User: What is the most distinctive residue at this site on the target, 2-amino-4-hydroxy-6-hydroxymethyldihydropteridine pyrophosphokinase from Candidatus Pelagibacterales? The binder is a 76-residue minibinder.

Target: MKKQDILENQVKQSYLAIGSNLGNKITNIHIALSELKKNKIKIKKVSSHYLSKSWPNPLMPSFINIVIEIETILTPLELLEICNNIELKLGRVRLKKNAPRTCDIDIIDYDKKILNINSDKLIIPHPEMTKRNFVLLPLFEINRSWKHPESKINIVNLINSLSIKDLRSIKQI

Starting binder: MDYKEFSVYDAYTLVGPALFDKALDLMTEEEFEEFKRLLAEKLAELQAQGVSQEEIEEGMRELAKEYIEKIIERNQ

Structure prediction before any mutation:
């Protein structure tokens, strides 16, 4: 029996990234938060909204992103299923790779664990998070002490690794 | 706040978005790297002095604001 199975009934701290690039983006994010609460997920902290612009192509949709801190007794796969169902409810189209998305919900961190579940179905921490200014900045806002569970690099140093272009492309709104 | 380390985005928080964003748009890459280095050096200096976290925050705010205002003034 895995140590994880013994601990599944304990409250776990997790971080979710929520983004929208279609429609009323702020409203979509607030609907996602409401749906998480309806699924008995306790939201502890919510970041400000961050606007990321595409440049030099202004025709590409901008994103609004937040990061939230939650508490849950759900397993990582149960949490993923809830996140996927909320995305579907908000009109996520999975038929085309490049289709616009009303709302994306990603699990960034789950209980400081390093997990690869069901042959890459769920990888935690999110493998792209250290490259994403729209994850790092809102996460920094709500947990300045956050440390990557694999590399042990704190978020302060992850942000200091961002380029000036990365910082210019995102605004807290 | 416990400033064991200090990011450029901590400077954003201390100086405020308007001044920080204006200076960020005007900085060269060399100036951006200099700014980060000066922030790290000042933090180490203040930590070696054993001052309070509030005094560290104020010293870091003063350095960041001074650098940012220098960038803005040079470009006007």
């Amino acid at each position: 029996m895995k140590k994880q199975d013994i601990l599944e009934n304990q409250v776990k701290q997790s971080y979710l990234a929520i983004g929208s690039n279609l429609g009323n983006k702020i409203t979509n994010i607030h609907i996602a938060l409401s749906e998480l609460k309806k699924n008995k997920i306790k939201i502890k902290k919510v970041s400000s909204h961050y606007l990321s612009k595409s440049w030099p192509n202004p025709l590409m949709p901008s994103f609004i992103n937040i990061v939230i801190e939650i508490e849950t007794i759900l397993t990582p796969l149960e949490l993923l299923e809830i996140c996927n169902n909320i995305e579907l409810k908000l009109g996520r189209v999975r038929l085309k790779k490049n289709a616009p998305r009303t709302c994306d919900i990603d699990i960034i961190d789950y209980d400081k664990k390093i997990l690869n579940i069901n042959s890459d179905k769920l990888i935690i921490p999110h493998p792209e998070m250290t490259k994403r200014n729209f994850v790092l900045l809102p996460l920094f806002e709500i947990n300045r002490s956050w440390k990557h569970p694999e590399s042990k690099i704190n978020i302060v140093n992850l942000i200091n690794s961002l380029s000036i272009k990365d910082l210019r492309s995102i605004k807290q709104i | 706040m416990d400033y064991k380390e200090f990011s450029v985005y901590d400077a954003y928080t201390l100086v405020g978005p308007a001044l920080f964003d204006k200076a960020l748009d005007l900085m060269t890459e060399e100036e951006f790297e200099e700014f980060k280095r000066l922030l790290a050096e000042k933090l180490a200096e203040l930590q070696a002095q054993g001052v309070s976290q509030e005094e560290i925050e104020e010293g870091m705010r003063e350095l960041a604001k001074e650098y940012i205002e220098k960038i803005i003034e040079r470009n006007q």

Advisor: Arg144, a target loop residue that meets the binder's N-terminus and forms a salt bridge with binder Asp10. Elsewhere, target helices offer hydrophobic side chains such as Phe140, Ile164 and Leu167. All structures and binding changes here are computational predictions, not observations.

User: Each candidate edits the parent, the best binder so far. Give me a call on Phe6 to Trp with Lys36 to Phe: keep, cut, or indifferent?

Advisor: Cut; predicted binding worsens sharply. In the parent, the backbone of loop residue Phe6 hydrogen-bonds to target Asn160, and Lys36 in helix 3 bonds to that asparagine's backbone. The candidate cannot be placed reliably on the target. Phenylalanine lacks lysine's donor group, but either edit could be responsible.

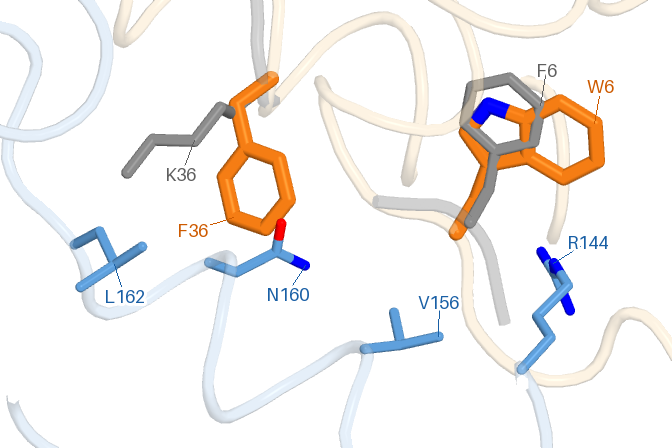
Phe6 to Trp and Lys36 to Phe near target Arg144, Val156 and Asn160, with old side chains gray, new ones orange and target residues blue. The close-ups each come from a single predicted structure, whose polar contacts are dashed; the text counts only contacts that most of the models share.

User: With Phe32 to Met, does the binder become less sticky?

Advisor: Yes, it is predicted to be less sticky. The Phe32 ring in helix 3 rests against target Ile164 and Leu167, whereas methionine reaches only Ile164. A flexible chain probably covers this hydrophobic patch less well than a broad ring.

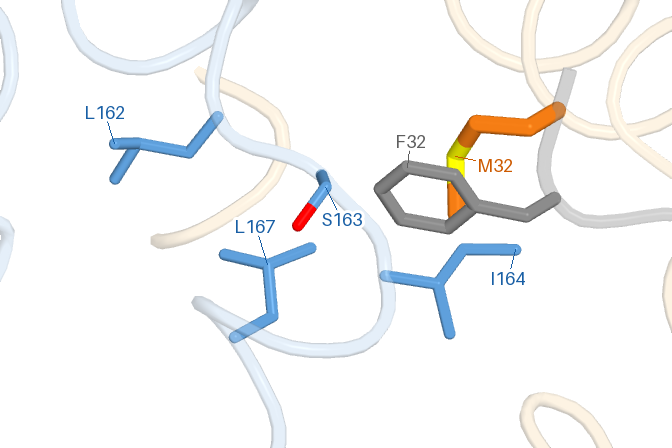
Phe32 to Met beside target Ile164 and Leu167.

User: Is the candidate with Glu5 to Asn and Phe6 to Asn a stronger binder?

Advisor: No, it is modelled as far weaker. The parent's Glu5 hydrogen-bonds to target Asn154 and Asn157 and, through its backbone, to Arg144. Shortening it while removing the neighboring ring may unsettle the loop, but there is no dependable pose to show how.

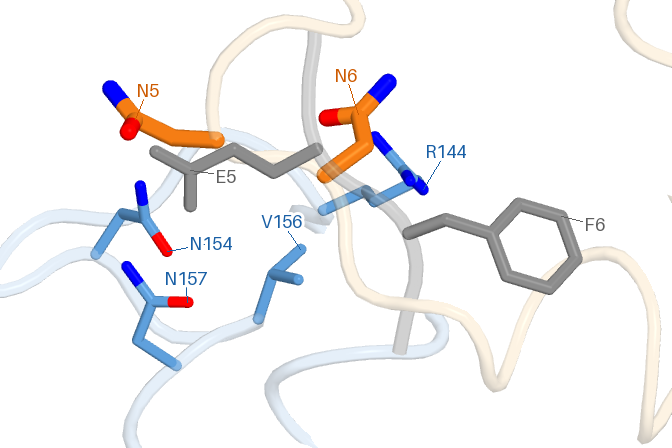
Glu5 to Asn and Phe6 to Asn, overlaid on the parent's pose near target Arg144, Asn154 and Asn157.

User: Does Glu5 to Ser with Asp10 to Met sacrifice binding strength?

Advisor: Yes, predicted strength drops. Of Glu5's contacts, serine retains just the bond to target Asn157. Met10, in helix 1, lies against target Phe140 and Val156 but has no charge to pair with Arg144. Both edits give up polar contacts, so both may contribute.

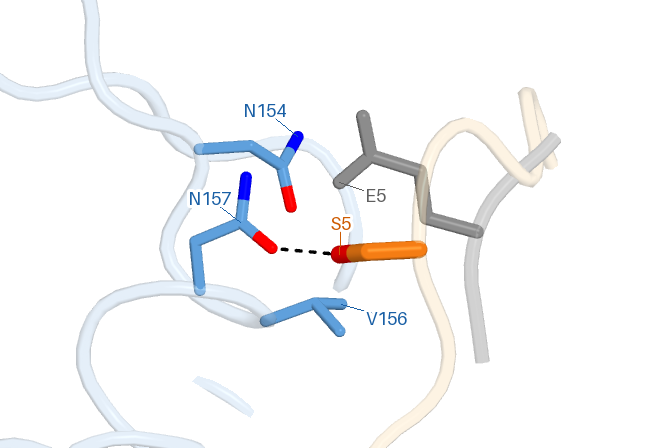
Glu5 to Ser near target Asn154, Val156 and Asn157.

User: Is Asp10 to Glu expected to increase affinity?

Advisor: No; a decrease is expected. Glutamate still touches target Phe140, yet the Arg144 salt bridge disappears, as does the one between binder Asp21 and target Lys171. The charge is unchanged, which suggests that aspartate's shorter reach matters.

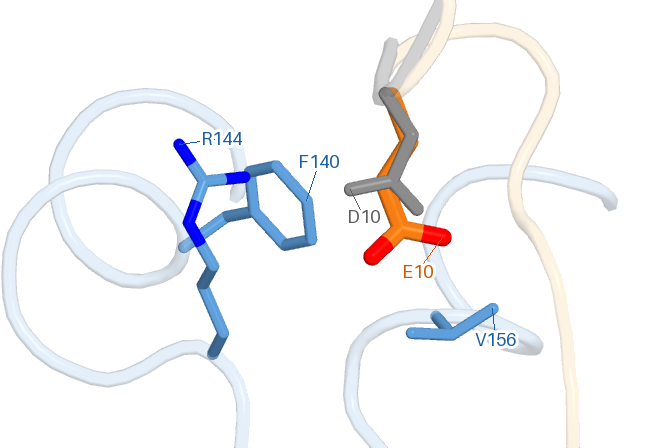
Asp10 to Glu beside target Phe140 and Arg144.

User: Up, down, or flat: how does Phe6 to Gly with Asp21 to Ala affect binding?

Advisor: Far down, in the prediction, with no trustworthy pose. Alanine cannot reproduce the salt bridge from Asp21, in helix 2, to target Lys171, and glycine may loosen the loop that bonds to Asn160. Their effects cannot be separated.

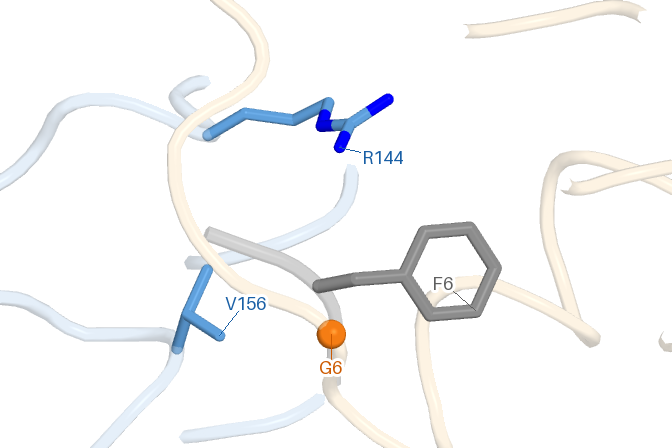
Phe6 to Gly near target Arg144 and Val156.

User: Keep, cut, or indifferent on Phe6 to Glu with Met27 to Glu?

Advisor: Cut; computed binding is much worse, and the binder's placement is uncertain. Both original loop residues bond through their backbones, Phe6 to target Asn160 and Met27 to Arg168. Charging these hydrophobic positions might disturb the shape that presents those backbones.

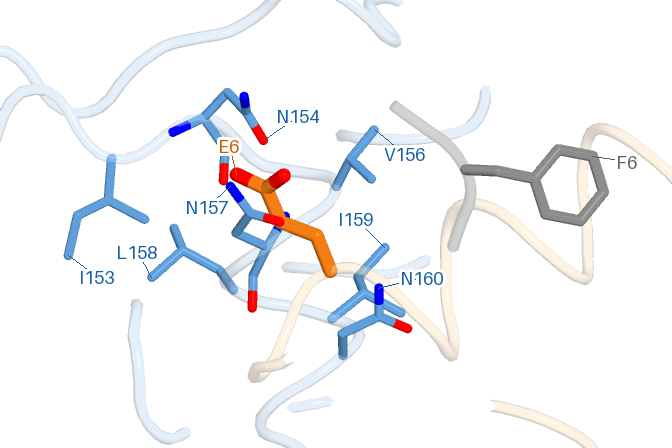
Phe6 to Glu, overlaid on the parent's pose near target Val156, Asn157 and Asn160.

User: Does Tyr12 to Arg make the binder less sticky?

Advisor: No, it is predicted to become stickier. Tyr12, in helix 1, only grazes Gln172 on a target strand, while arginine's long, polar side chain hydrogen-bonds to it. That plausibly outweighs the loss of some N-terminal contacts with target Arg144. Arg12 joins the parent.

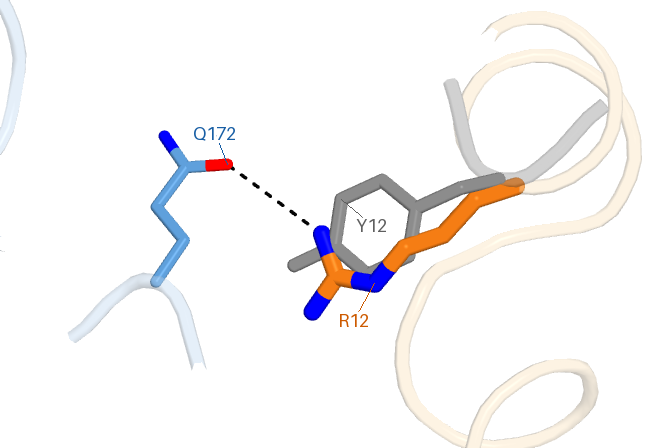
Tyr12 to Arg beside target Gln172.

User: Is the candidate with Phe20 to Tyr and Ile68 to Met stronger?

Advisor: Yes, it is modelled as stronger. Phe20, in helix 2, has no consistent target contact, and tyrosine just brushes target Leu167. Position 68, in helix 4, stays off the interface either way. Binder Ser7 gains contact with target Ile159, but these small changes hardly explain the improvement. Both edits carry forward.

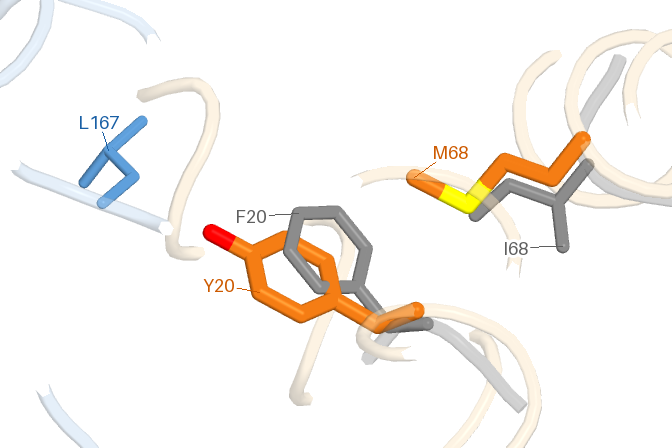
Phe20 to Tyr and Ile68 to Met, with target Leu167.

User: Does Asp10 to Asn with Phe32 to Tyr cost binding strength?

Advisor: Yes, the prediction shows a loss. Tyr32 preserves the ring's packing and adds a hydrogen bond to the backbone of target Leu162. Neutral Asn10, however, loses the Arg144 salt bridge and only skims Phe140 and Val156. That seems the likelier cause, although neither edit is isolated.

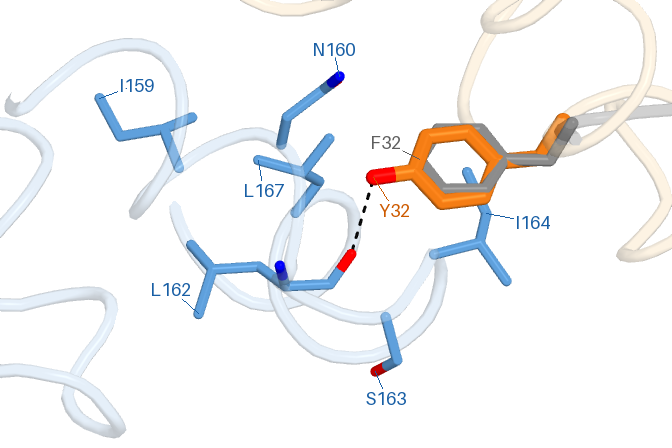
Phe32 to Tyr near target Leu162, Ser163, Ile164 and Leu167.

User: Should reverting Tyr20 to Phe increase affinity?

Advisor: No; lower affinity is expected. Without the hydroxyl, the light touch on target Leu167 goes, along with neighboring Asp21's salt bridge to target Lys171. Since Met68 remains, this shows that Tyr20 contributes in its own right, perhaps by helping position helix 2.

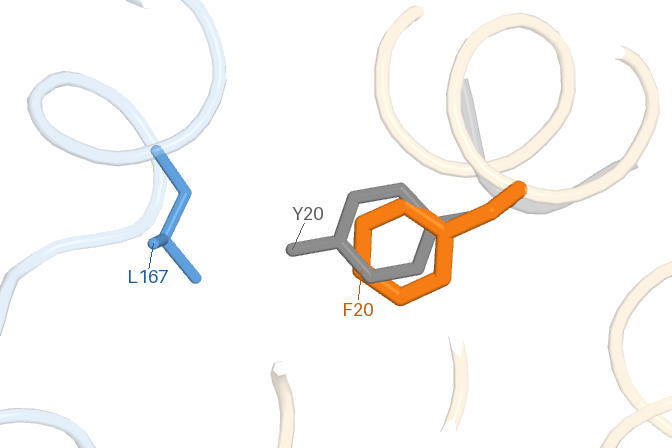
Tyr20 to Phe near target Leu167.

User: Up, down, or flat for Asp25 to Asn?

Advisor: Flat, as computed. Asp25, in helix 2, makes a backbone hydrogen bond to target Arg168, which fades to a marginal contact with asparagine. Neither that bond nor the charge appears essential. The parent keeps Asp25.

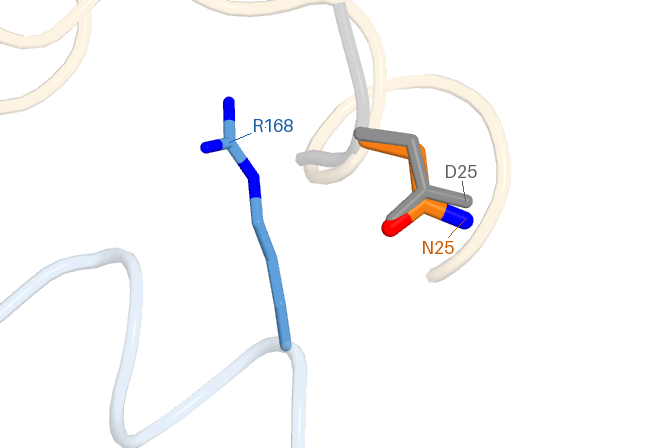
Asp25 to Asn beside target Arg168.

User: What is your call on Arg12 to Leu with Leu24 to Gln?

Advisor: Cut; predicted binding falls steeply. Leu24, in helix 2, nestles against target Ile164, Leu167 and Arg168. Glutamine keeps the backbone bond to Arg168 but loses that packing, as might be expected of a polar group on a greasy surface. Leu12 also gives up Arg12's contact with target Gln172, only a faint one in this parent, so the blame may be shared.

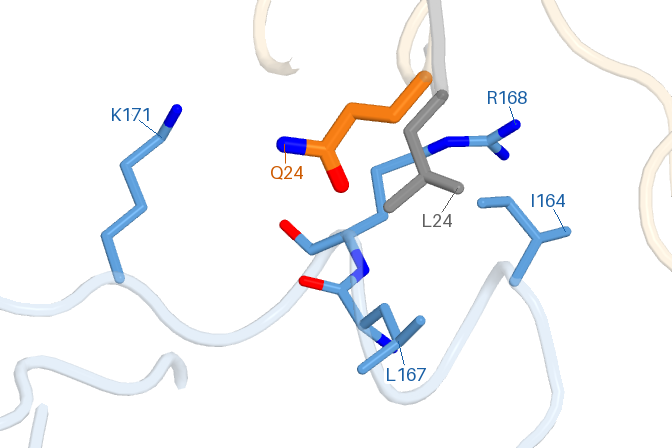
Leu24 to Gln near target Ile164, Leu167 and Arg168.

User: With Phe6 to Leu and Asp10 to Tyr, is the binder less sticky?

Advisor: Yes, less sticky in the model. Tyr10 touches target Phe140 but cannot form the Arg144 salt bridge. The backbone bonds from binder positions 6 and 8 to target Asn160 also vanish. Binder Glu5 bonds to Asn160 instead, apparently without making up the difference.

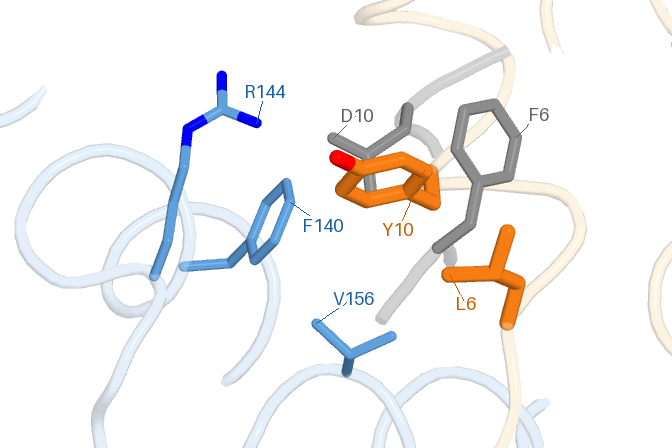
Asp10 to Tyr and Phe6 to Leu near target Phe140, Arg144 and Val156.

User: Does Tyr20 to Asp give a stronger binder?

Advisor: No, a much weaker one is predicted. Contact with target Leu167 and the Asp21 bridge to target Lys171 both go, though binder Arg12 gains a bond to Leu167's backbone. Phenylalanine loses similar contacts at less cost, so the ring may also support the binder's own structure.

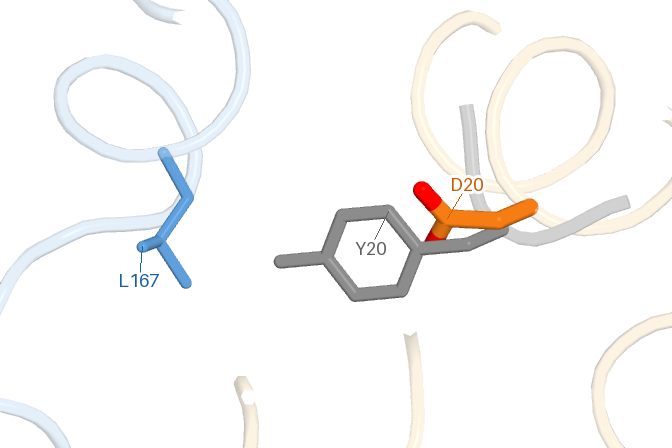
Tyr20 to Asp near target Leu167.

User: Does Glu5 to Ser with Asp10 to Phe sacrifice strength?

Advisor: Yes, a great deal of predicted strength. In this parent Glu5 simply leans on target Val156, as does serine. Phe10 lies against target Phe140 and Arg144 without the salt bridge. Packing on the arginine seems a poor substitute for pairing with its charge, though Ser5 may contribute to the loss.

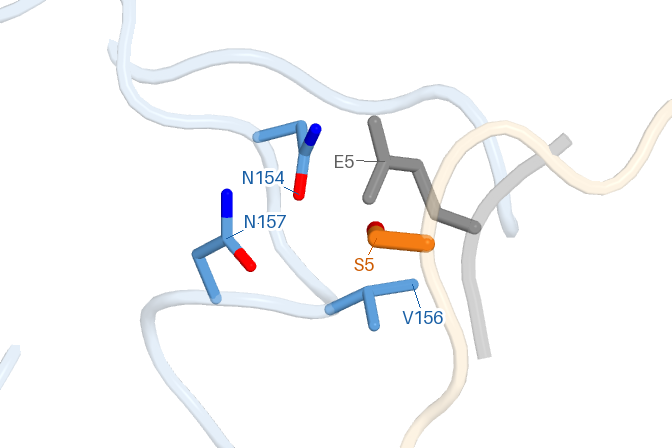
Glu5 to Ser beside target Asn154, Val156 and Asn157.

User: Is Tyr9 to Leu expected to raise affinity?

Advisor: No; it is expected to fall. Tyr9, in helix 1, sits against target Leu137 and Phe140. Leucine keeps those contacts and adds Ile159, while binder Asp10 slips off Phe140. The contacts do not fully explain the result, but a flat ring may fill this space better.

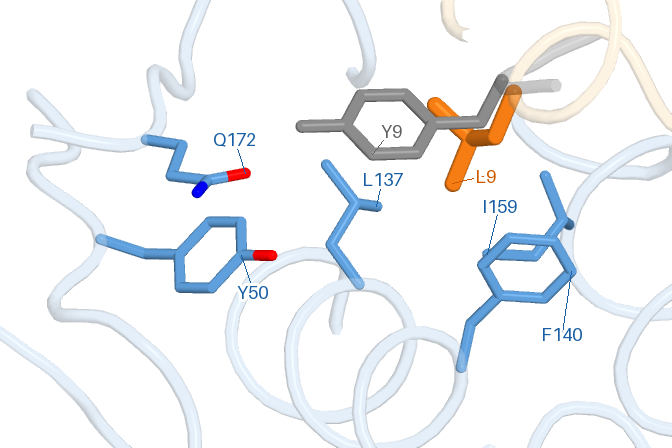
Tyr9 to Leu among target Leu137, Phe140 and Ile159.

User: Which design is best overall?

Advisor: The one carrying Tyr12 to Arg, Phe20 to Tyr and Ile68 to Met. It is predicted to bind far better than the start, with a confidently modelled interface.

Final binder: MDYKEFSVYDARTLVGPALYDKALDLMTEEEFEEFKRLLAEKLAELQAQGVSQEEIEEGMRELAKEYMEKIIERNQ

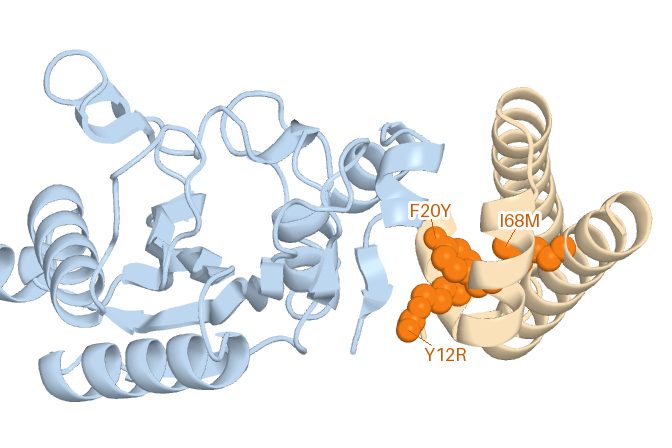
The whole final complex, with the target pale blue, the binder pale orange and side chains that differ from the start as orange spheres.

User: What does this target want from a binder?

Advisor: The predictions favor hydrophobic packing flanked by well-placed polar contacts. Aromatic Tyr9 covers target Leu137 and Phe140, while Leu24 and aromatic Phe32 cover target Ile164 and Leu167. Short, acidic Asp10 pairs with target Arg144, and Asp21 with Lys171. Binder Phe6, Val8 and Lys36 hydrogen-bond to target Asn160, and the backbone at positions 24, 25 and 27 holds Arg168.

At the edges, they favor long, polar Arg12 and the hydroxyl-bearing ring of Tyr20, while position 25 tolerates asparagine. Met68's own value is unresolved.

They argue against lengthening or neutralizing Asp10, replacing the rings at 9 and 32 with aliphatic chains, and putting aspartate at 20. Changing Phe6 or making Leu24 polar also looks risky, although those edits appear only alongside others.